Scientist: The surface our nanobody covers is a patch of helices and loops on dihydroneopterin monophosphate aldolase from Thermococci.

The target sequence is: MKARIIYRASFDAAHAVKIEEWEELHGHTFSLEVVVEGEIKKGYVMDFLKLKKVVDGVVKELDHRNLNKIMDNPTTENIALWISERIRKNLPGDVKLKRLSLWEGNEFGVELEW

The starting nanobody is: EVQLVESGGGVVQPGGSLRLSCAASGFTFSWFIMSWVRQAPGKGPEWVSWIFPGGNIAYYADSVKGRFTISRDNSKNTLYLQMNSLRPEDTALYYCATDTPGPDEIDSSSQGTLVTVSS

Predicted complex (target, then binder):
């Protein structure tokens, strides 16, 4: 039987985005939801603390940072993609990343699915 | 069959450095969280460090933080521990283990490698 487990985290970071022109650098609290899926083995899919450690380890690279120093054109979509790749690389092989949501503050969000 | 073979131990003076290696075979190395565990004479085993499959997320016991660095090379199925600023209390048998997600216990079939820090 498969199940999905969910972890939520947040981080504060600054970014400037280019749509037509570069905007001014500004900060947000970003809210992240990560959903992973696997088989239930011995009563669970994955140790919640290990999932927390993977996600927190990735988020720590962004927290209190200027994202323009880390990636090119850090739109919410590009930040979500950057996070998703690093999480996927660090999940155990029998667990898969299924959904990831990233929100700028309370109003605008991006959702990735696989 | 799962095999883990440690090497790189030896005798060093306080303040010295050693690099331990763990060669892995018999399983898909890149799928697993790997760890170093040590056991000092007359004591129980002590967790030292974990490293996640991607190789860029790692955690350390407080007693070694800032001095030890865990790493892995998934292309060579090898786990490493760089130990700097060694102290006499780091003297122990060091062995590597797989740490699968879920309830599985640390599975070790290795002899370990002895590290002795003394003047």
């Amino acid at each position: 039987m498969k199940a999905r487990i969910i972890y939520r985290a947040s981080f504060d970071a600054a970014h400037a985005v280019k749509i037509e022109e570069w905007e001014e650098l500004h900060g947000h609290t970003f809210s992240l939801e990560v959903v992973v899926e696997g088989e239930i083995k011995k009563g669970y899919v994955m140790d919640f603390l290990k999932l927390k450690k993977v996600v927190d380890g990735v988020v720590k690279e962004l927290d209190h940072r200027n994202l323009n120093k880390i990636m090119d054109n850090p739109t919410t979509e590009n930040i979500a993609l950057w996070i998703s790749e690093r999480i996927r690389k660090n999940l155990p092989g029998d667990v898969k990343l299924k959904r990831l949501s990233l929100w700028e503050g309370n109003e605008f969000g991006v959702e990735l699915e696989w | 069959e799962v095999q883990l073979v440690e090497s790189g131990g030896g005798v060093v003076q306080p303040g010295g450095s050693l690099r331990l290696s763990c060669a892995a075979s018999g399983f898909t190395f890149s799928w697993f969280i790997m760890s170093w565990v040590r056991q000092a004479p007359g004591k129980g085993p002590e967790w030292v460090s974990w490293i996640f499959p991607g190789g860029n997320i790692a955690y350390y016991a407080d007693s070694v933080k800032g001095r030890f660095t865990i790493s892995r090379d998934n292309s060579k199925n090898t786990l490493y521990l760089q130990m700097n600023s060694l102290r006499p209390e780091d003297t122990a048998l060091y062995y590597c283990a797989t740490d699968t997600p879920g309830p599985d216990e640390i599975d070790s079939s290795s002899q370990g490698t002895l590290v002795t820090v003394s003047s």

Colleague: All structures and binding effects here come from a model, with nothing measured. Numbering runs sequentially along each chain, without an antibody scheme. Each variant is made from and compared with the baseline, the best design so far.

Scientist: What does tryptophan in place of Thr100 do, in the binder's CDR3 loop?

Colleague: It is predicted to leave binding about the same, so the baseline stays. Neither design docks reliably, leaving no contacts to interpret.

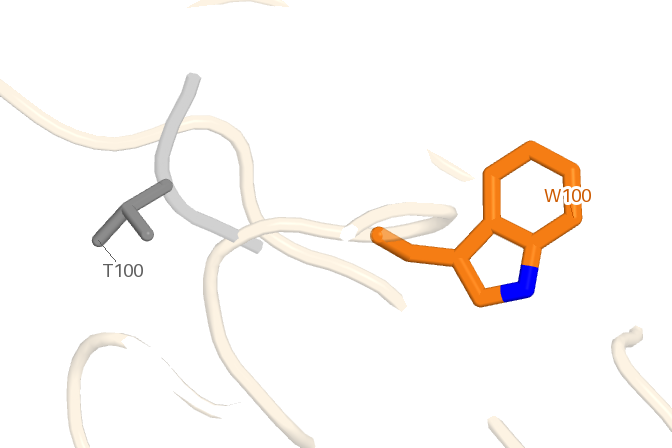
Tryptophan in place of Thr100, old binder overlaid on the new pose, with the old side chain gray, the new orange, and no target residue (otherwise blue) close enough to draw. Throughout, dashed lines are the polar contacts of just the one model drawn; the description keeps to bonds found in a majority of the models.

Scientist: And next door, tryptophan in place of Pro101?

Colleague: That is predicted to impair binding. A large aromatic replaces a backbone-constraining ring, but with both placements uncertain, the cause is unclear.

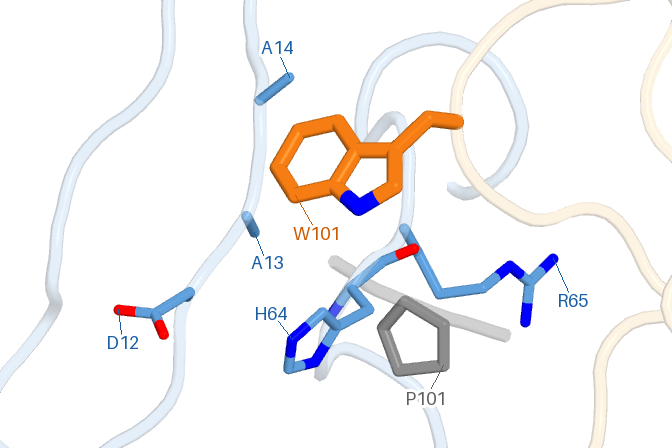
Tryptophan in place of Pro101, old binder overlaid on the new pose, with target Asp12, His64 and Arg65.

Scientist: What about isoleucine in place of Gly54, in CDR2?

Colleague: The mutation is predicted to impair binding. Branched isoleucine may restrict a backbone that needs glycine's freedom, though no dependable pose confirms this.

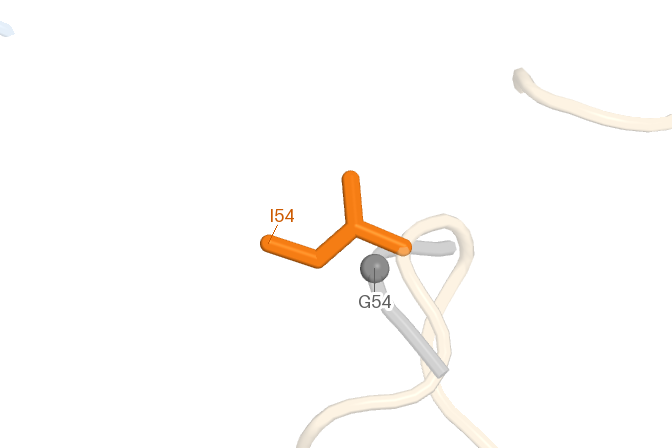
Isoleucine in place of Gly54, old binder overlaid on the new pose, with no target residue within drawing range.

Scientist: Phenylalanine in place of Tyr59, at the end of CDR2?

Colleague: This too is predicted to impair binding. Only a hydroxyl goes, suggesting it matters, but the docking is too uncertain to identify a partner.

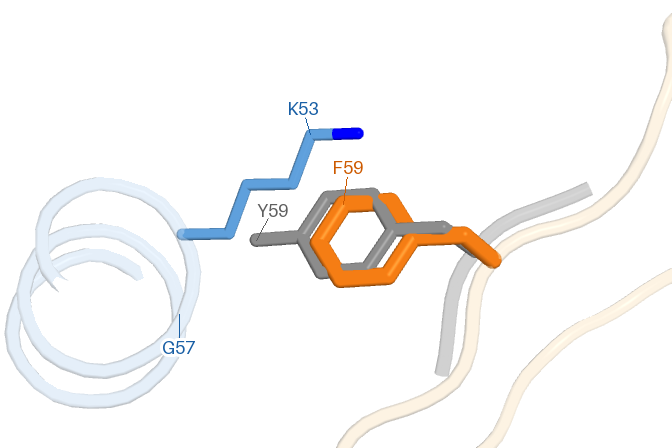
Phenylalanine in place of Tyr59, with target Lys53 and Gly57.

Scientist: How about glutamate in place of Trp50, at the base of CDR2?

Colleague: It is predicted to improve binding greatly and becomes the baseline. The binder now takes a well-defined position, with Glu50 forming salt bridges to target Lys50 and Lys53. A carboxylate plausibly suits these positive charges much better than a bulky, neutral ring.

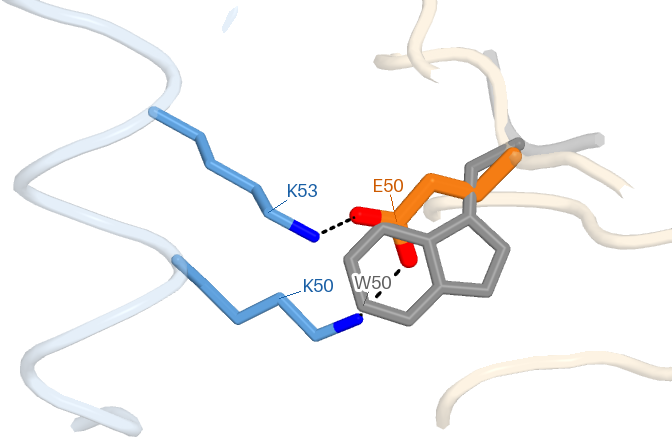
Glutamate in place of Trp50, with target Lys50 and Lys53.

Scientist: Within CDR3, what about serine in place of Asp99, glycine in place of Pro101 and glutamine in place of Asp104?

Colleague: Together they are predicted to improve binding, and all are carried forward. Position 99 gives up a salt bridge to target Lys50. Where Pro101 grazed target Asp94, Gly101 makes a backbone-to-backbone hydrogen bond with target Asp47, perhaps allowed by its flexibility. Position 104, previously without a steady partner, brushes target Lys41 and Asp94, and binder Ile33 gains contact with target Pro92. No single mutation can take the credit.

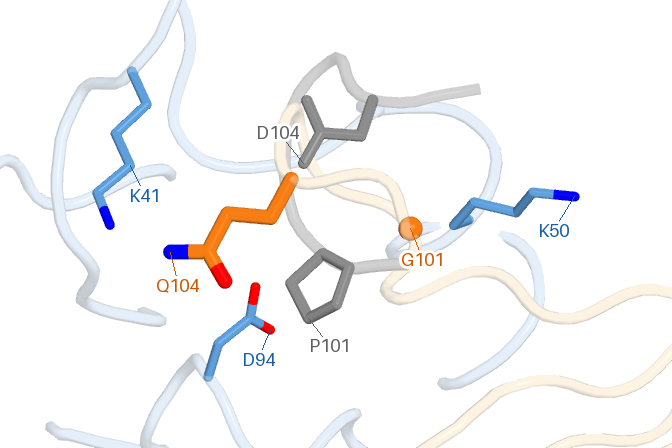
Glycine in place of Pro101 and glutamine in place of Asp104, old binder overlaid on the new pose, with target Lys41, Lys50 and Asp94.

Scientist: Across the three loops, glutamate in place of Ile33, threonine in place of Ile57 and valine in place of Gly101?

Colleague: The combination is predicted to impair binding severely. In the baseline, Ile33 rests on target Lys50 and Pro92, Ile57 covers target Val54, Gly57 and Asn90, and Gly101 bonds to target Asp47. The variant has no reliable placement. Lost hydrophobic packing or a stiffer loop could each contribute.

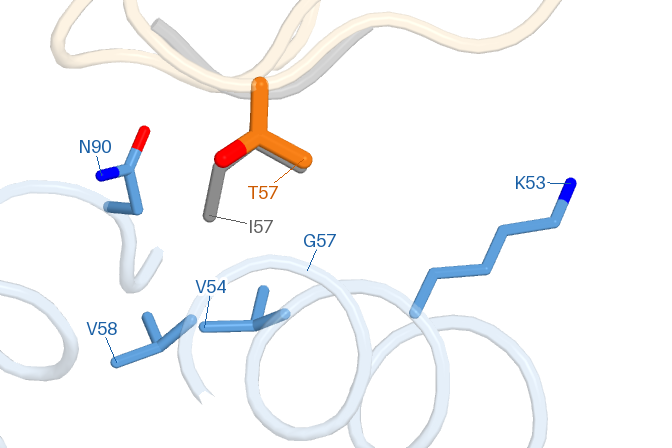
Threonine in place of Ile57, variant overlaid on the earlier pose, with target Val54, Gly57 and Asn90.

Scientist: What does aspartate in place of Gly54 do?

Colleague: It is predicted to impair binding greatly. Gly54 uses its backbone to hydrogen-bond with the target's Lys89 backbone and with Asn90, whereas the variant cannot be placed confidently. Since isoleucine also fares poorly here, this turn probably needs glycine's small size or flexibility.

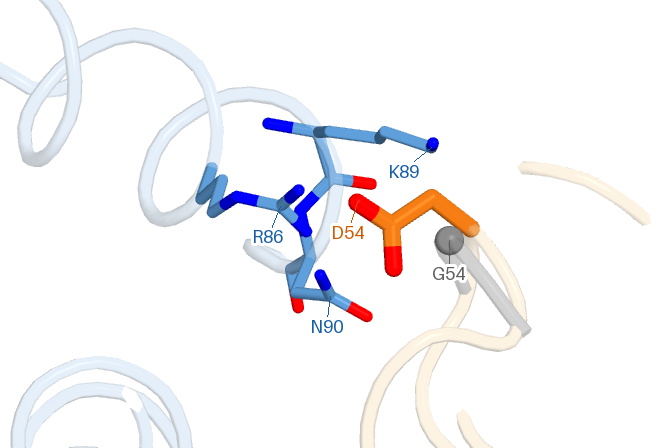
Aspartate in place of Gly54, variant overlaid on the earlier pose, with target Arg86, Lys89 and Asn90.

Scientist: And leucine in place of Glu50, aspartate in place of Gly54 and threonine in place of Tyr59?

Colleague: That set is predicted to impair binding sharply, and the pose becomes uncertain. Leucine cannot make Glu50's salt bridges, and threonine probably lacks the reach of Tyr59, which lies against target Lys53 and hydrogen-bonds to its backbone. Asp54 is damaging alone, so the others' shares are unknown.

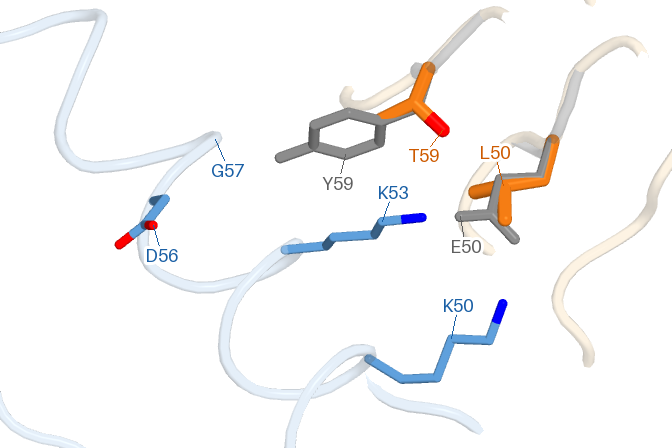
Threonine in place of Tyr59 and leucine in place of Glu50, variant overlaid on the earlier pose, with target Lys50, Lys53, Asp56 and Gly57.

Scientist: Back in CDR3, arginine in place of Thr100?

Colleague: Predicted binding is essentially unchanged, so threonine stays. Thr100 only skims target Pro92 and Asp94. Arginine presses against Pro92, forms a salt bridge with Asp94 and hydrogen-bonds to the target's Val45 backbone. However, binder Ile33 loses its contact with Pro92. That loss, or the cost of immobilizing a long side chain, may cancel the gains.

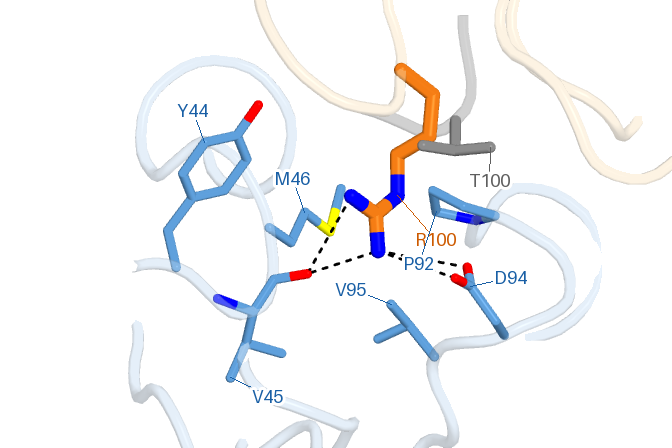
Arginine in place of Thr100, with target Val45, Pro92 and Asp94.

Scientist: What about aspartate in place of Gln104?

Colleague: Restoring the starting residue is predicted to improve binding, giving a new baseline. Glutamine's glancing contacts give way to packing and a salt bridge with target Lys41, which apparently outweigh the nearby negative charge of target Asp94. The earlier gain in CDR3 therefore probably comes from Ser99, Gly101 or both.

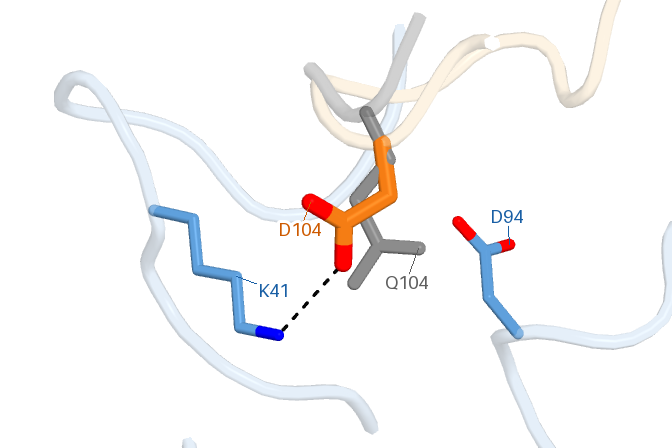
Aspartate in place of Gln104, with target Lys41 and Asp94.

Scientist: In CDR1, lysine in place of Trp31?

Colleague: This mutation is predicted to improve binding and joins the baseline. The hydrogen bond between this residue's backbone and that of target Gly93 persists, while tryptophan's packing against Gly93 is exchanged for a salt bridge to target Asp94. Charge pairing seems worth more here than aromatic surface.

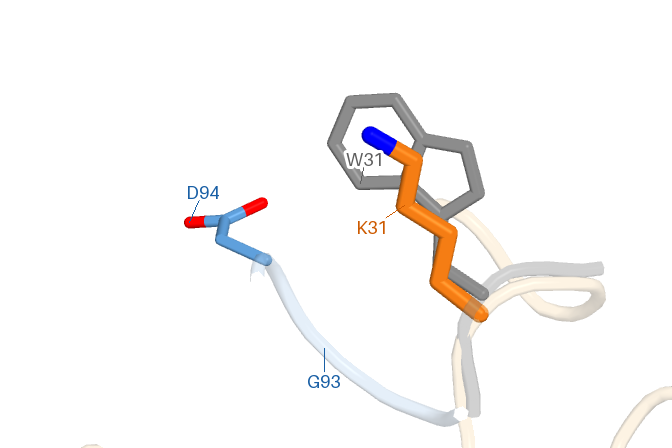
Lysine in place of Trp31, with target Gly93 and Asp94.

Scientist: And lysine in place of Tyr59?

Colleague: Lysine there is predicted to impair binding severely. Tyr59 lies along target Lys53 and hydrogen-bonds to the backbones of target Lys53 and Gly57; without it, no convincing pose emerges. Repulsion from Lys53 may contribute, but neutral phenylalanine also fares worse in the starting design, suggesting that tyrosine's precisely held hydroxyl matters.

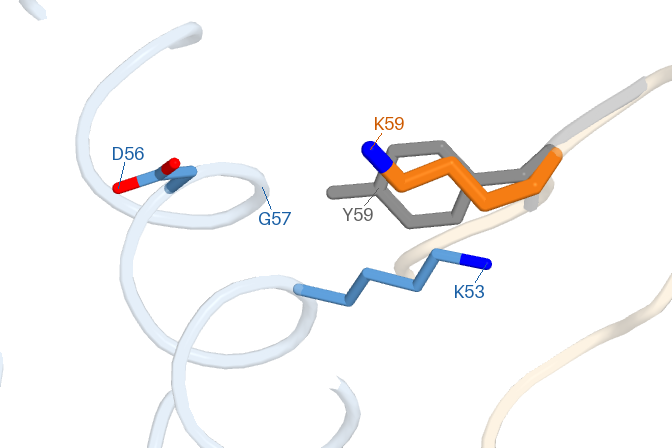
Lysine in place of Tyr59, variant overlaid on the earlier pose, with target Lys53, Asp56 and Gly57.

Scientist: How does tryptophan in place of Gly102 fare, in CDR3?

Colleague: It is predicted to impair binding. The backbone hydrogen bond to target Tyr44 survives and the ring adds packing against target Pro92, so the contacts do not explain the result. The loop may simply prefer glycine's flexibility.

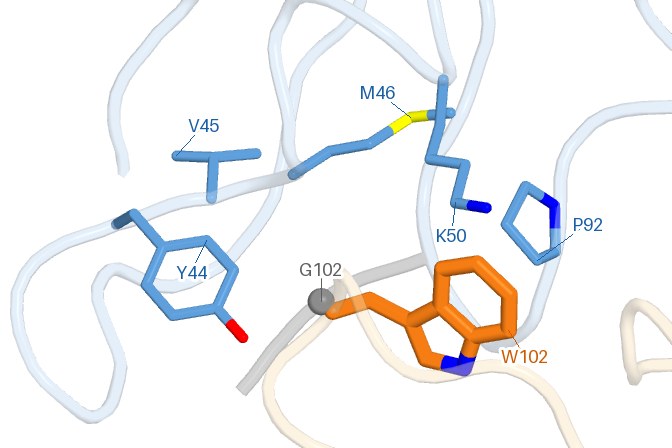
Tryptophan in place of Gly102, with target Tyr44 and Pro92.

Scientist: In CDR2 and CDR3, serine in place of Asn56, asparagine in place of Ser99 and isoleucine in place of Pro103?

Colleague: Together they are predicted to impair binding greatly. Ser56 keeps a hydrogen bond to target Asn90 but loses the one to Glu61. Pro103 nestles against target Lys41, Lys42 and Tyr44, whereas isoleucine retains only Tyr44. Asn99 merely grazes target Lys50, and binder Asp104 loses its salt bridge. The losses probably add up, though their separate weights are unknown.

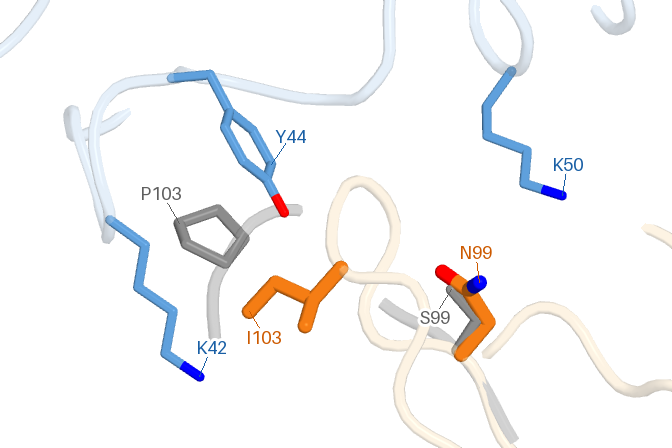
Isoleucine in place of Pro103 and asparagine in place of Ser99, old binder overlaid on the new pose, with target Lys42, Tyr44 and Lys50.

Scientist: Around CDR2, arginine in place of Phe52, tyrosine in place of Ile57 and histidine in place of Tyr59?

Colleague: This variant is predicted to impair binding severely and lacks a trustworthy pose. Phe52 ordinarily sits against target Lys50, Lys53, Val54 and Asn90, with Ile57 and Tyr59 covering the adjoining helix surface. Arginine could repel the lysines, tyrosine could crowd the helix, and histidine could miss the backbone bonds, but these effects cannot be separated.

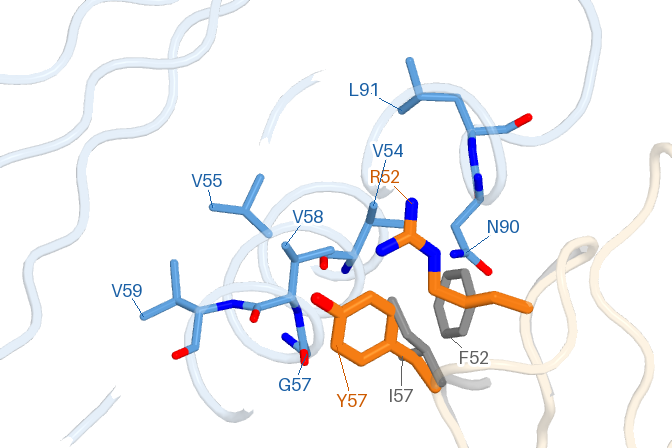
Arginine in place of Phe52 and tyrosine in place of Ile57, variant overlaid on the earlier pose, with target Val54, Gly57 and Asn90.

Scientist: Which design ranks best overall?

Colleague: The one carrying Lys31, Glu50, Ser99 and Gly101, with Asp104 as at the start. Relative to the starting nanobody, this combination is predicted to improve binding greatly, and its interface is modelled with confidence.

Its sequence is: EVQLVESGGGVVQPGGSLRLSCAASGFTFSKFIMSWVRQAPGKGPEWVSEIFPGGNIAYYADSVKGRFTISRDNSKNTLYLQMNSLRPEDTALYYCATSTGGPDEIDSSSQGTLVTVSS

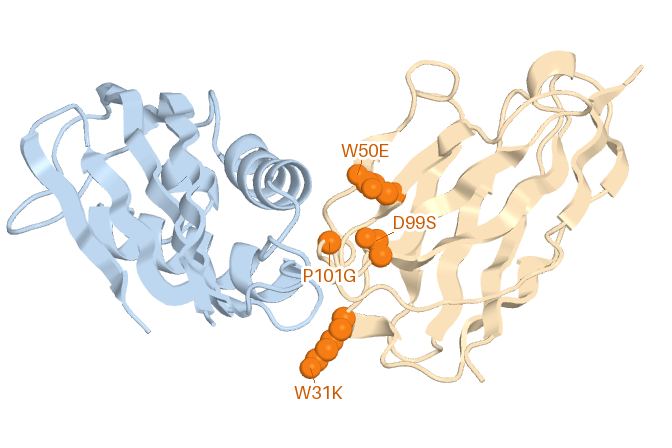
The whole final complex, target pale blue and binder pale orange, with side chains that differ from the start as orange spheres.

Scientist: So what does this target want from a binder?

Colleague: The predictions favor matched charges: binder Glu50 against target Lys50 and Lys53, Asp104 against target Lys41, and Lys31 against target Asp94. Nonpolar packing comes from binder Ile33, Phe52, Pro53, Ile57 and Pro103, although none is varied alone. Binder Tyr59 and Asn56 supply side-chain hydrogen bonds, while glycines at 54, 101 and 102 bond through their backbones.

The predictions argue against adding side chains at binder position 54 or bulk at 102, replacing Tyr59, and putting tryptophan at position 50, where the target's lysines offer partners for an acid. They also caution against enlarging CDR3 side chains just to add contacts: this surface appears to favor a small, close-fitting loop with well-placed charges around it.